User: How can a small protein hold a site that mixes greasy helical surfaces with exposed backbone needing hydrogen-bond partners? The target is a bacterial uroporphyrinogen decarboxylase (URO-D) domain-containing protein, and the binder is a 91-residue minibinder.

Target sequence: MMMSPESWRKSIGPQLERIFRYGKSQHLWVAYHSCGSIRDIIPDLIEMGLDVLNPIQGNCPGMDPSELKREFGKSISFMGGVDTQELLPLGSEQDIQREVDNLIGIMASGGGYILAASHTIPPETPLDNIFAMYRVARVNREMISDRAGDIRRRLSQQEVME

Starting binder: MLLARYESLSEAERRILRRVDREILEIAKANRESGVYVDLEQFLDGAVRRLATELGFSEERIERLLRIAREGLREFLARNFGRPMFFVSVH

A model of the two together, with the target as the first chain:
């Protein structure tokens, strides 16, 4: 995080909250994209109405996917995590499937995960690697099915609130 | 899905969208069976751009094709999910 949480709350937070509330007033899911070590402001984002946190850079301090899921997974959903710098352009299809399986196993537990690359997919990425990332048919279906309902339940809850 | 929206596309553009549309249907089937949500718009962006780049399309032509394809996908997703996402990006 390039500024202190306190400075962020003063200079960024109020404007961001207005933007989040606008999205919520239009009955949209609000997703926030911010790279880096942002753990200290996640509670602020949740209070402001955040629905989805993007991306998940697990190699940044405080951003371990398992810890984030455990601590915040009941409050928000997560999106991203598939590395775009080395894995997608240079990895094997098997490497990609293994990482996707790992992310789903960590983040999709109890629902609340959207599979995605953390950043724009590089244009040099082989087509077969793009396809391999999105074909989740090799994942254990029983484990995933038990956990798919969280996003659906949240959709139902918001529809009822109005 | 993607092809139904525009009659004026070139044959090369139609081939790209047909290939991507076929794959989206397979992904959607697999995801429904597994219960895993996937960012299909990101998939569409990556796949269309890669295929268009291999055919030597200019960046301007790629962006036009992406705009057309995204409109079709967003209509498909709106019918099937009901509530779109509002992305806010900082940095």
């Amino acid at each position: 995080m390039m500024m202190s949480p306190e400075s962020w709350r003063k200079s960024i937070g109020p404007q961001l909250e207005r933007i989040f509330r606008y999205g919520k007033s239009q009955h949209l899911w609000v997703a926030y994209h911010s790279c880096g070590s942002i753990r200290d402001i996640i509670p602020d984002l949740i209070e402001m109405g955040l629905d989805v946190l993007n991306p998940i850079q697990g190699n940044c301090p405080g951003m371990d996917p398992s810890e984030l899921k455990r601590e915040f997974g009941k409050s928000i959903s997560f999106m991203g995590g598939v590395d775009t710098q080395e894995l997608l352009p240079l990895g094997s299809e098997q490497d990609i499937q293994r990482e996707v399986d790992n992310l789903i196993g960590i983040m999709a537990s109890g629902g609340g995960y959207i599979l995605a690359a953390s950043h724009t997919i590089p244009p040099e990425t082989p087509l077969d690697n793009i396809f391999a990332m999105y074909r989740v048919a090799r994942v254990n279906r029983e484990m995933i099915s038990d956990r798919a309902g969280d996003i659906r339940r949240r959709l139902s809850q918001q529809e009822v609130m109005e | 899905m993607l092809l139904a929206r525009y009659e004026s596309l070139s044959e090369a553009e139609r081939r790209i969208l047909r290939r991507v549309d076929r794959e989206i249907l397979e992904i959607a089937k697999a995801n429904r069976e597994s219960g895993v949500y996937v960012d299909l718009e990101q998939f569409l962006d990556g796949a269309v751009r890669r295929l268009a780049t291999e055919l030597g399309f200019s960046e301007e032509r790629i962006e036009r094709l992406l705009r057309i394809a995204r409109e079709g996908l967003r209509e498909f997703l709106a019918r099937n999910f009901g509530r779109p996402m509002f992305f806010v990006s900082v940095h």

Model: It has to supply both chemistries. Two binder helices cover the target around Leu127 to Tyr134, a loop hydrogen-bonds to target Leu115, and a terminal strand pairs with target Trp29 to His33. All structures and binding effects here are computed and would need experimental confirmation.

User: What does the first round, p.Ser34Phe + p.Arg50Leu, do to the binder?

Model: It ranks far worse, with no reliable binding arrangement predicted. Binder Ser34 only grazes the target, whereas Arg50 hydrogen-bonds to the backbone of target Glu124 and lies against Thr125 and Leu127. Leucine's side chain cannot donate that bond, though added bulk at 34 could also be responsible.

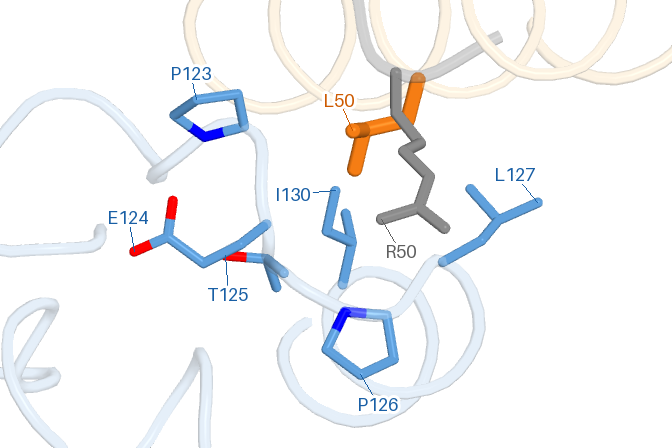
The p.Arg50Leu site near target Glu124, Thr125 and Leu127, with the old side chain gray, the new orange and target residues blue. In every panel, a dashed line is a polar contact in that particular model; some don't hold up in repeat predictions, and the text doesn't count them.

User: And p.Ile27Glu + p.Phe43Tyr + p.Arg83Ile?

Model: The calculation strongly disfavors it and finds no dependable placement. Originally, binder Ile27 and Phe43 both meet target Tyr134, while Arg83 hydrogen-bonds to target His27 and Gln158. Making hydrophobic contacts polar and removing a donor could each hurt.

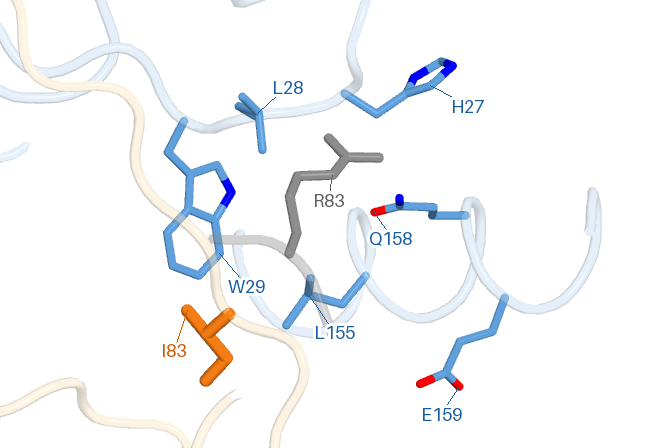
The p.Arg83Ile site with target His27, Trp29 and Gln158.

User: What about p.Asn31Phe + p.Val38Glu + p.Phe86Asp?

Model: It comes out behind in the prediction, and the binder repositions. Phe31 reaches target Arg152, and Glu38 keeps valine's partners, target Leu115 and Tyr134. Asp86 loses phenylalanine's contacts with target Ile19, Tyr22 and Gly23, plus a backbone bond to Ala31. Charges on these oily surfaces are the likely cost.

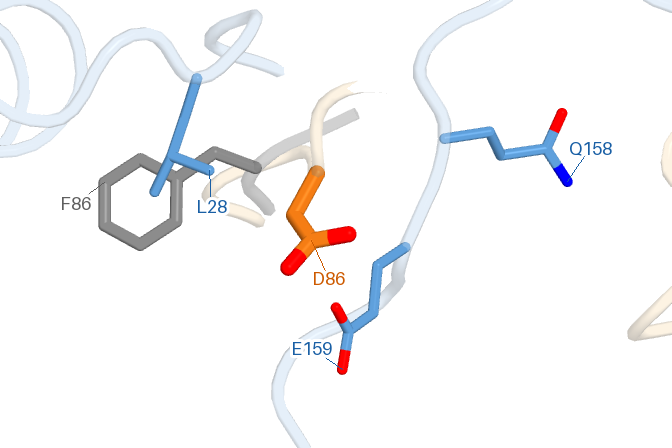
p.Phe86Asp near target Leu28, with the old binder overlaid on the new pose.

User: How does p.Phe43His + p.Arg50His fare?

Model: It is far inferior by the score, and no trustworthy complex emerges. Histidine is more polar than binder Phe43, which nestles among target Ile130, Phe131 and Tyr134, and may be too short to replace Arg50's backbone bond.

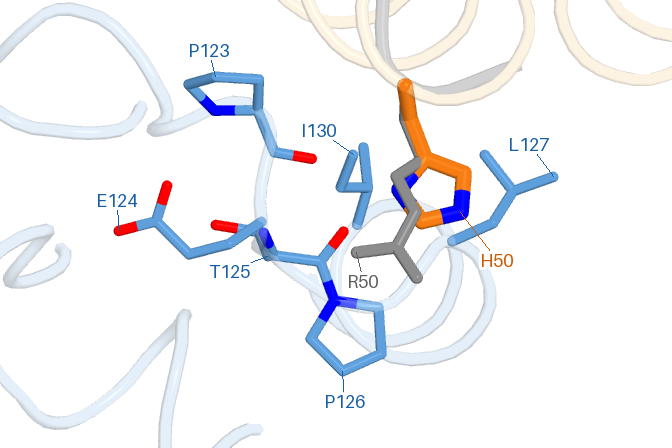
The p.Arg50His site beside target Pro123, Glu124 and Leu127.

User: What happens with p.Tyr37Ala + p.Phe87Glu?

Model: The pair is predicted to stabilize the complex and becomes the working design. Ala37 trades target Ile151 for Arg152 while keeping its Ile114 contact and backbone bond to Leu115. Glu87 gives up target Met79 but meets His33 and hydrogen-bonds to Asn54. That polar partner may explain the gain, although neither mutation is tested alone.

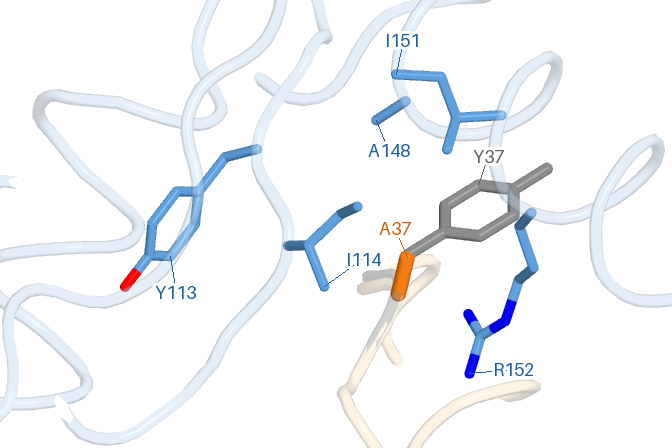
p.Tyr37Ala among target Ile114, Ile151 and Arg152.

User: From there, what about p.Asn31Phe + p.Gly46Ala + p.Arg79Gln?

Model: This ranks better, so all three carry forward into the working design. Where Asn31 merely brushes the surface, Phe31 settles against target Leu115, Tyr134 and Ala137. Ala46's added methyl firms up contact with target Ile121 and Ile130, while binder position 79 remains off the interface. Extra hydrophobic burial plausibly outweighs the lost hydrogen bonds from binder Glu33 to target Arg141 and binder Gln42 to target Tyr134.

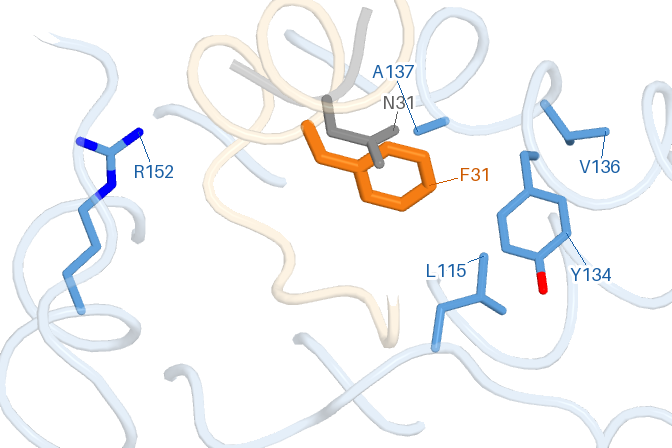
p.Asn31Phe with target Leu115, Tyr134 and Ala137.

User: What follows from p.Phe31Asn + p.Glu33Lys + p.Ala47Val?

Model: The calculation disfavors it. Asn31 swaps the ring's packing for hydrogen bonds to the backbone of target Tyr134 and Val136, Lys33 finds no lasting partner, and Val47 meets target Leu127. The binder moves, and its Ala46 and Arg50 both leave target Ile130, suggesting poorer hydrophobic coverage.

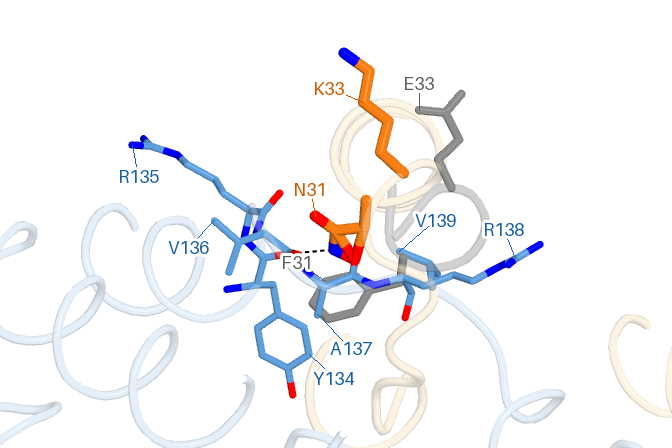
p.Phe31Asn + p.Glu33Lys near target Tyr134 and Val136, with the old binder superimposed on the new pose.

User: And p.Gln42Glu + p.Ala47Val + p.Met85Ala?

Model: These are predicted to destabilize the complex. Glu42 gains a hydrogen bond to target Tyr134 but loses one to the His119 backbone, perhaps because it lacks glutamine's amide donor. Val47 adds packing with target Leu127 and Phe131. Ala85 largely vacates methionine's place among target Trp29, Ala31, Val52 and Met79, a probable cost.

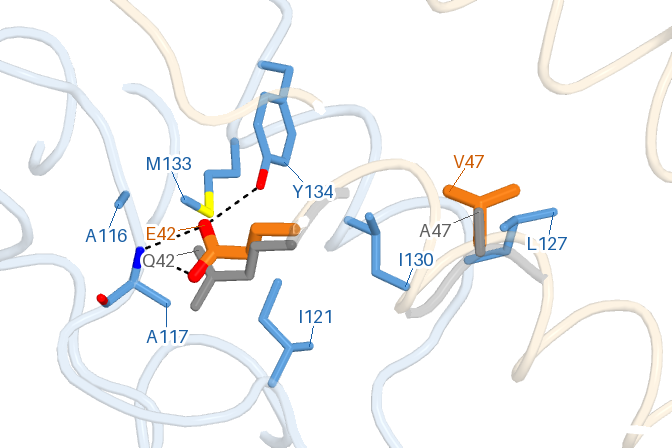
p.Gln42Glu + p.Ala47Val with target Ala117, Ile121, Leu127 and Tyr134.

User: What about p.Ala30Leu + p.Glu33Lys?

Model: The ranking is essentially unchanged, so the working design stays. Leu30 only skims the target near Val136, and Lys33 exchanges a faint contact with target Arg141 for faint ones with Ile144 and Arg152. Both positions appear peripheral.

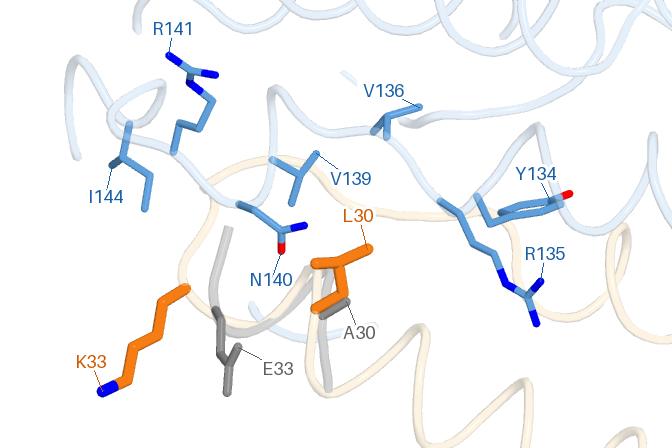
p.Ala30Leu + p.Glu33Lys near target Val136, Arg141 and Ile144.

User: How does p.Phe31His + p.Arg83Tyr do?

Model: It is inferior by the score, and the binder sits differently. His31 keeps none of phenylalanine's contacts, perhaps being too polar for that patch. Tyr83 retains target Trp29 but loses arginine's contact with His27. Either loss could matter.

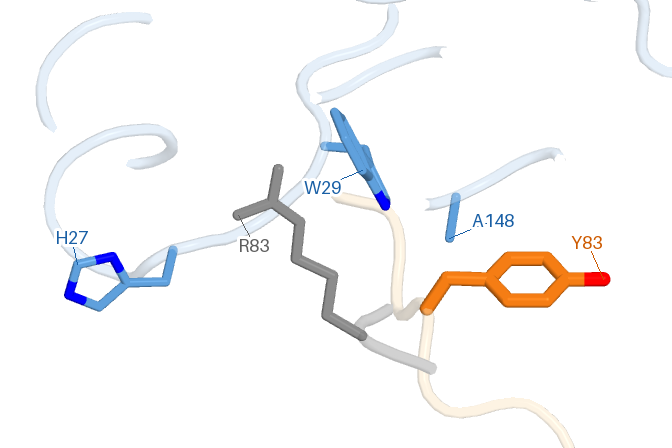
p.Arg83Tyr beside target His27 and Trp29.

User: What of p.Gly35Lys + p.Phe43Tyr + p.Arg50Glu?

Model: It falls far behind in the prediction, with the binder displaced. Lys35, like glycine, makes only glancing contact. Tyr43 keeps its hydrophobic neighbors but loses a backbone hydrogen bond to target Tyr134. Glu50 still touches target Leu127 but loses Ile130 and the backbone bond that Arg50 now makes to Pro123. A carboxylate cannot donate to a carbonyl, which may explain part of the drop.

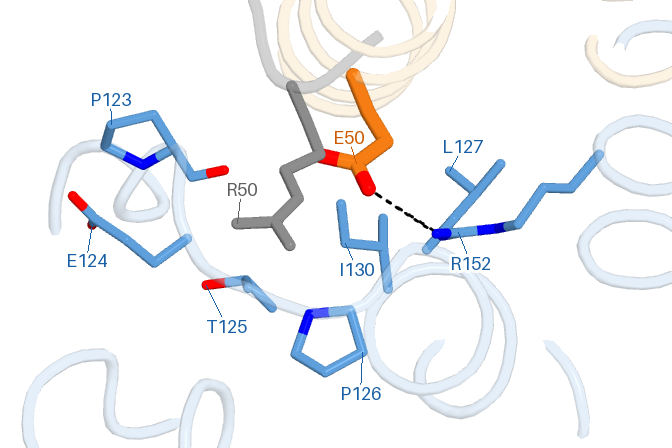
p.Arg50Glu with target Pro123, Leu127 and Ile130.

User: And p.Glu33Lys + p.Ala47Val + p.Leu77Glu?

Model: It comes out level with the working design and is not kept. Lys33 stays clear of the target, while previously unengaged position 77 now reaches target Arg152. Val47 gains target Leu127 as the binder shifts, but binder Leu51 loses it and Arg50 loses target Ile130. Gains and losses may cancel.

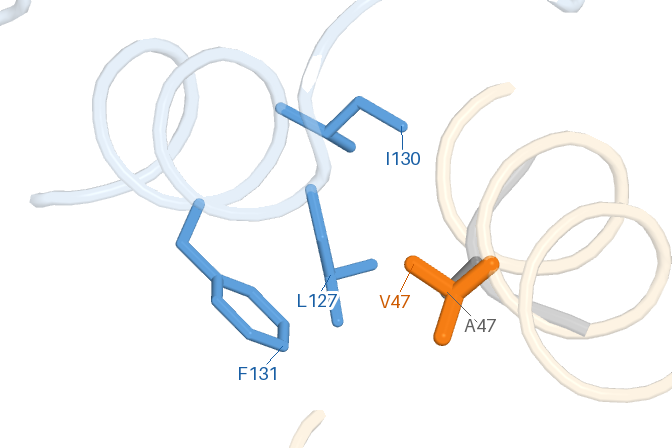
p.Ala47Val beside target Leu127, Ile130 and Phe131.

User: What does p.Ala30Leu + p.Phe31Asn + p.Leu77Glu give?

Model: The calculation has no real preference, so the working design stands. Leu30 makes only light contact, and Asn31 gives up the ring's packing. In the altered orientation, Glu77 meets target Arg153 and binder Asp39 forms a salt bridge with target Arg154. These may compensate, so Phe31 is not indispensable.

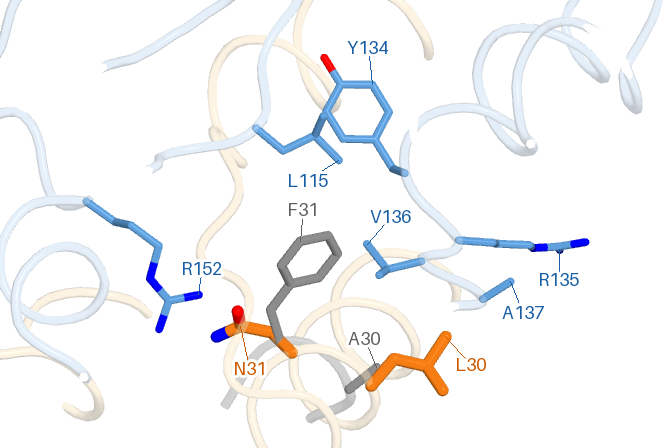
p.Phe31Asn + p.Ala30Leu near target Leu115, Tyr134 and Val136.

User: How about p.Ala37Ile + p.Val38Phe + p.Ser89Asn?

Model: That ranks worse. Ile37 repeats alanine's contacts, Phe38 adds target Val136 to valine's, and Asn89 sits more firmly against target His33. Binder Phe31 loses target Leu115, hinting at crowding, but the contacts do not clearly explain the decline.

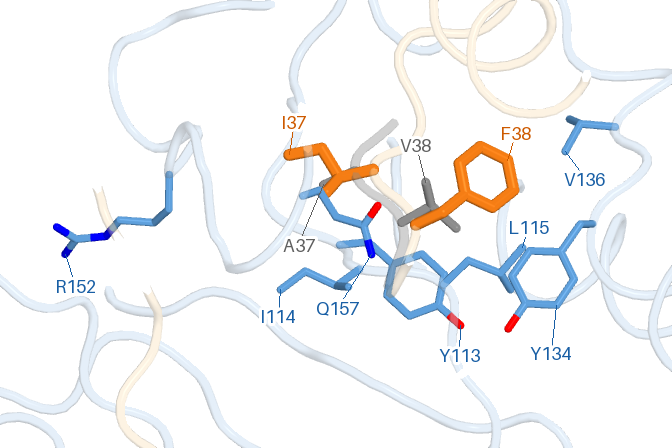
p.Ala37Ile + p.Val38Phe with target Ile114, Leu115, Tyr134 and Val136.

User: And p.Val36Ile + p.Glu54Asp?

Model: Predicted stability hardly moves, and neither is adopted. Position 36 switches from target Ile144 to Ile104, one hydrophobic partner for another, while shortening binder Glu54 removes only a marginal contact with target Leu127.

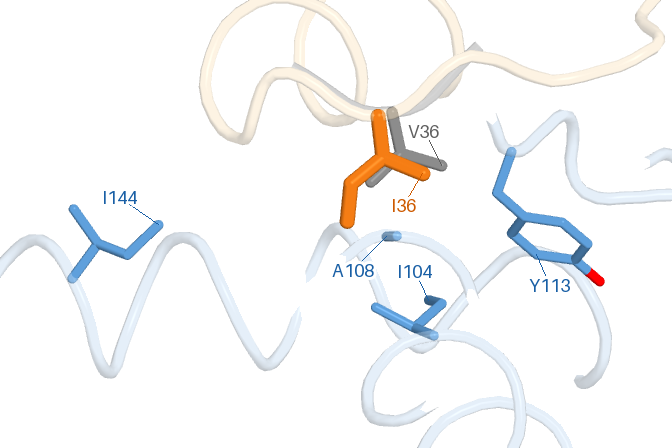
p.Val36Ile with target Ile104 and Ile144.

User: What about p.Asp39Met + p.Gly82Tyr + p.Val90Phe?

Model: It is about equal by the score and is not retained. Met39 adds target Ile114 and Ala116 while preserving the Leu115 backbone bond. Tyr82 finds no partner, where glycine grazes target Gln157. Phe90 gains target Ile12 and Leu16 but loses a backbone bond to Ser34. The extra packing brings no net predicted benefit.

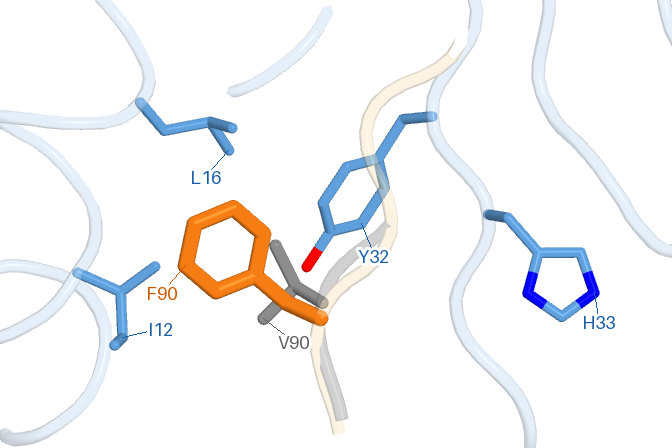
p.Val90Phe among target Ile12, Leu16 and Tyr32.

User: Which design is best overall?

Model: The round six design, carrying p.Asn31Phe + p.Tyr37Ala + p.Gly46Ala + p.Arg79Gln + p.Phe87Glu. It ranks far better than the start, with a confidently predicted interface.

Its sequence is: MLLARYESLSEAERRILRRVDREILEIAKAFRESGVAVDLEQFLDAAVRRLATELGFSEERIERLLRIAREGLREFLAQNFGRPMFEVSVH

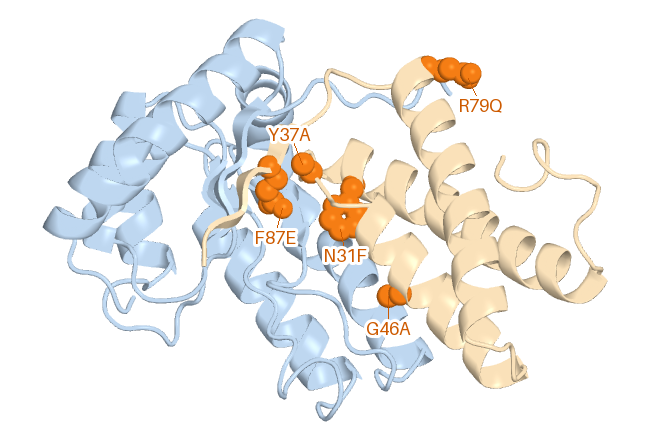
The whole final complex, target pale blue and binder pale orange, with side chains that differ from the start as orange spheres.

User: So what does this target want from a binder?

Model: The predictions favor backbone pairing surrounded by well-fitted hydrophobic groups, though the mutations come in combinations, so individual roles are inferred. Binder residues 84 to 90 pair with the target strand, with Met85, Phe86 and Val88 supplying nonpolar bulk and Glu87 a hydrogen bond to target Asn54. Binder positions 37 and 39 bond to target Leu115 through their backbones, and alanine suffices at 37.

Around target Tyr134, the predictions favor binder Ile27, Val38 and Phe43, and less decisively Phe31. Small Ala46 suits target Ile121 and Ile130, while binder Gln42 and Arg50 offer donors to the target's loop backbone, and Arg83 lies against target His27 and Trp29.

Above all, avoid replacing Phe43 or Arg50, since every design doing so ranks far worse. The predictions also discourage charges at binder positions 27, 38 and 86, trimming Met85, and enlarging 37 and 38 together. Peripheral positions 30 and 33 appear tolerant but offer no predicted gain.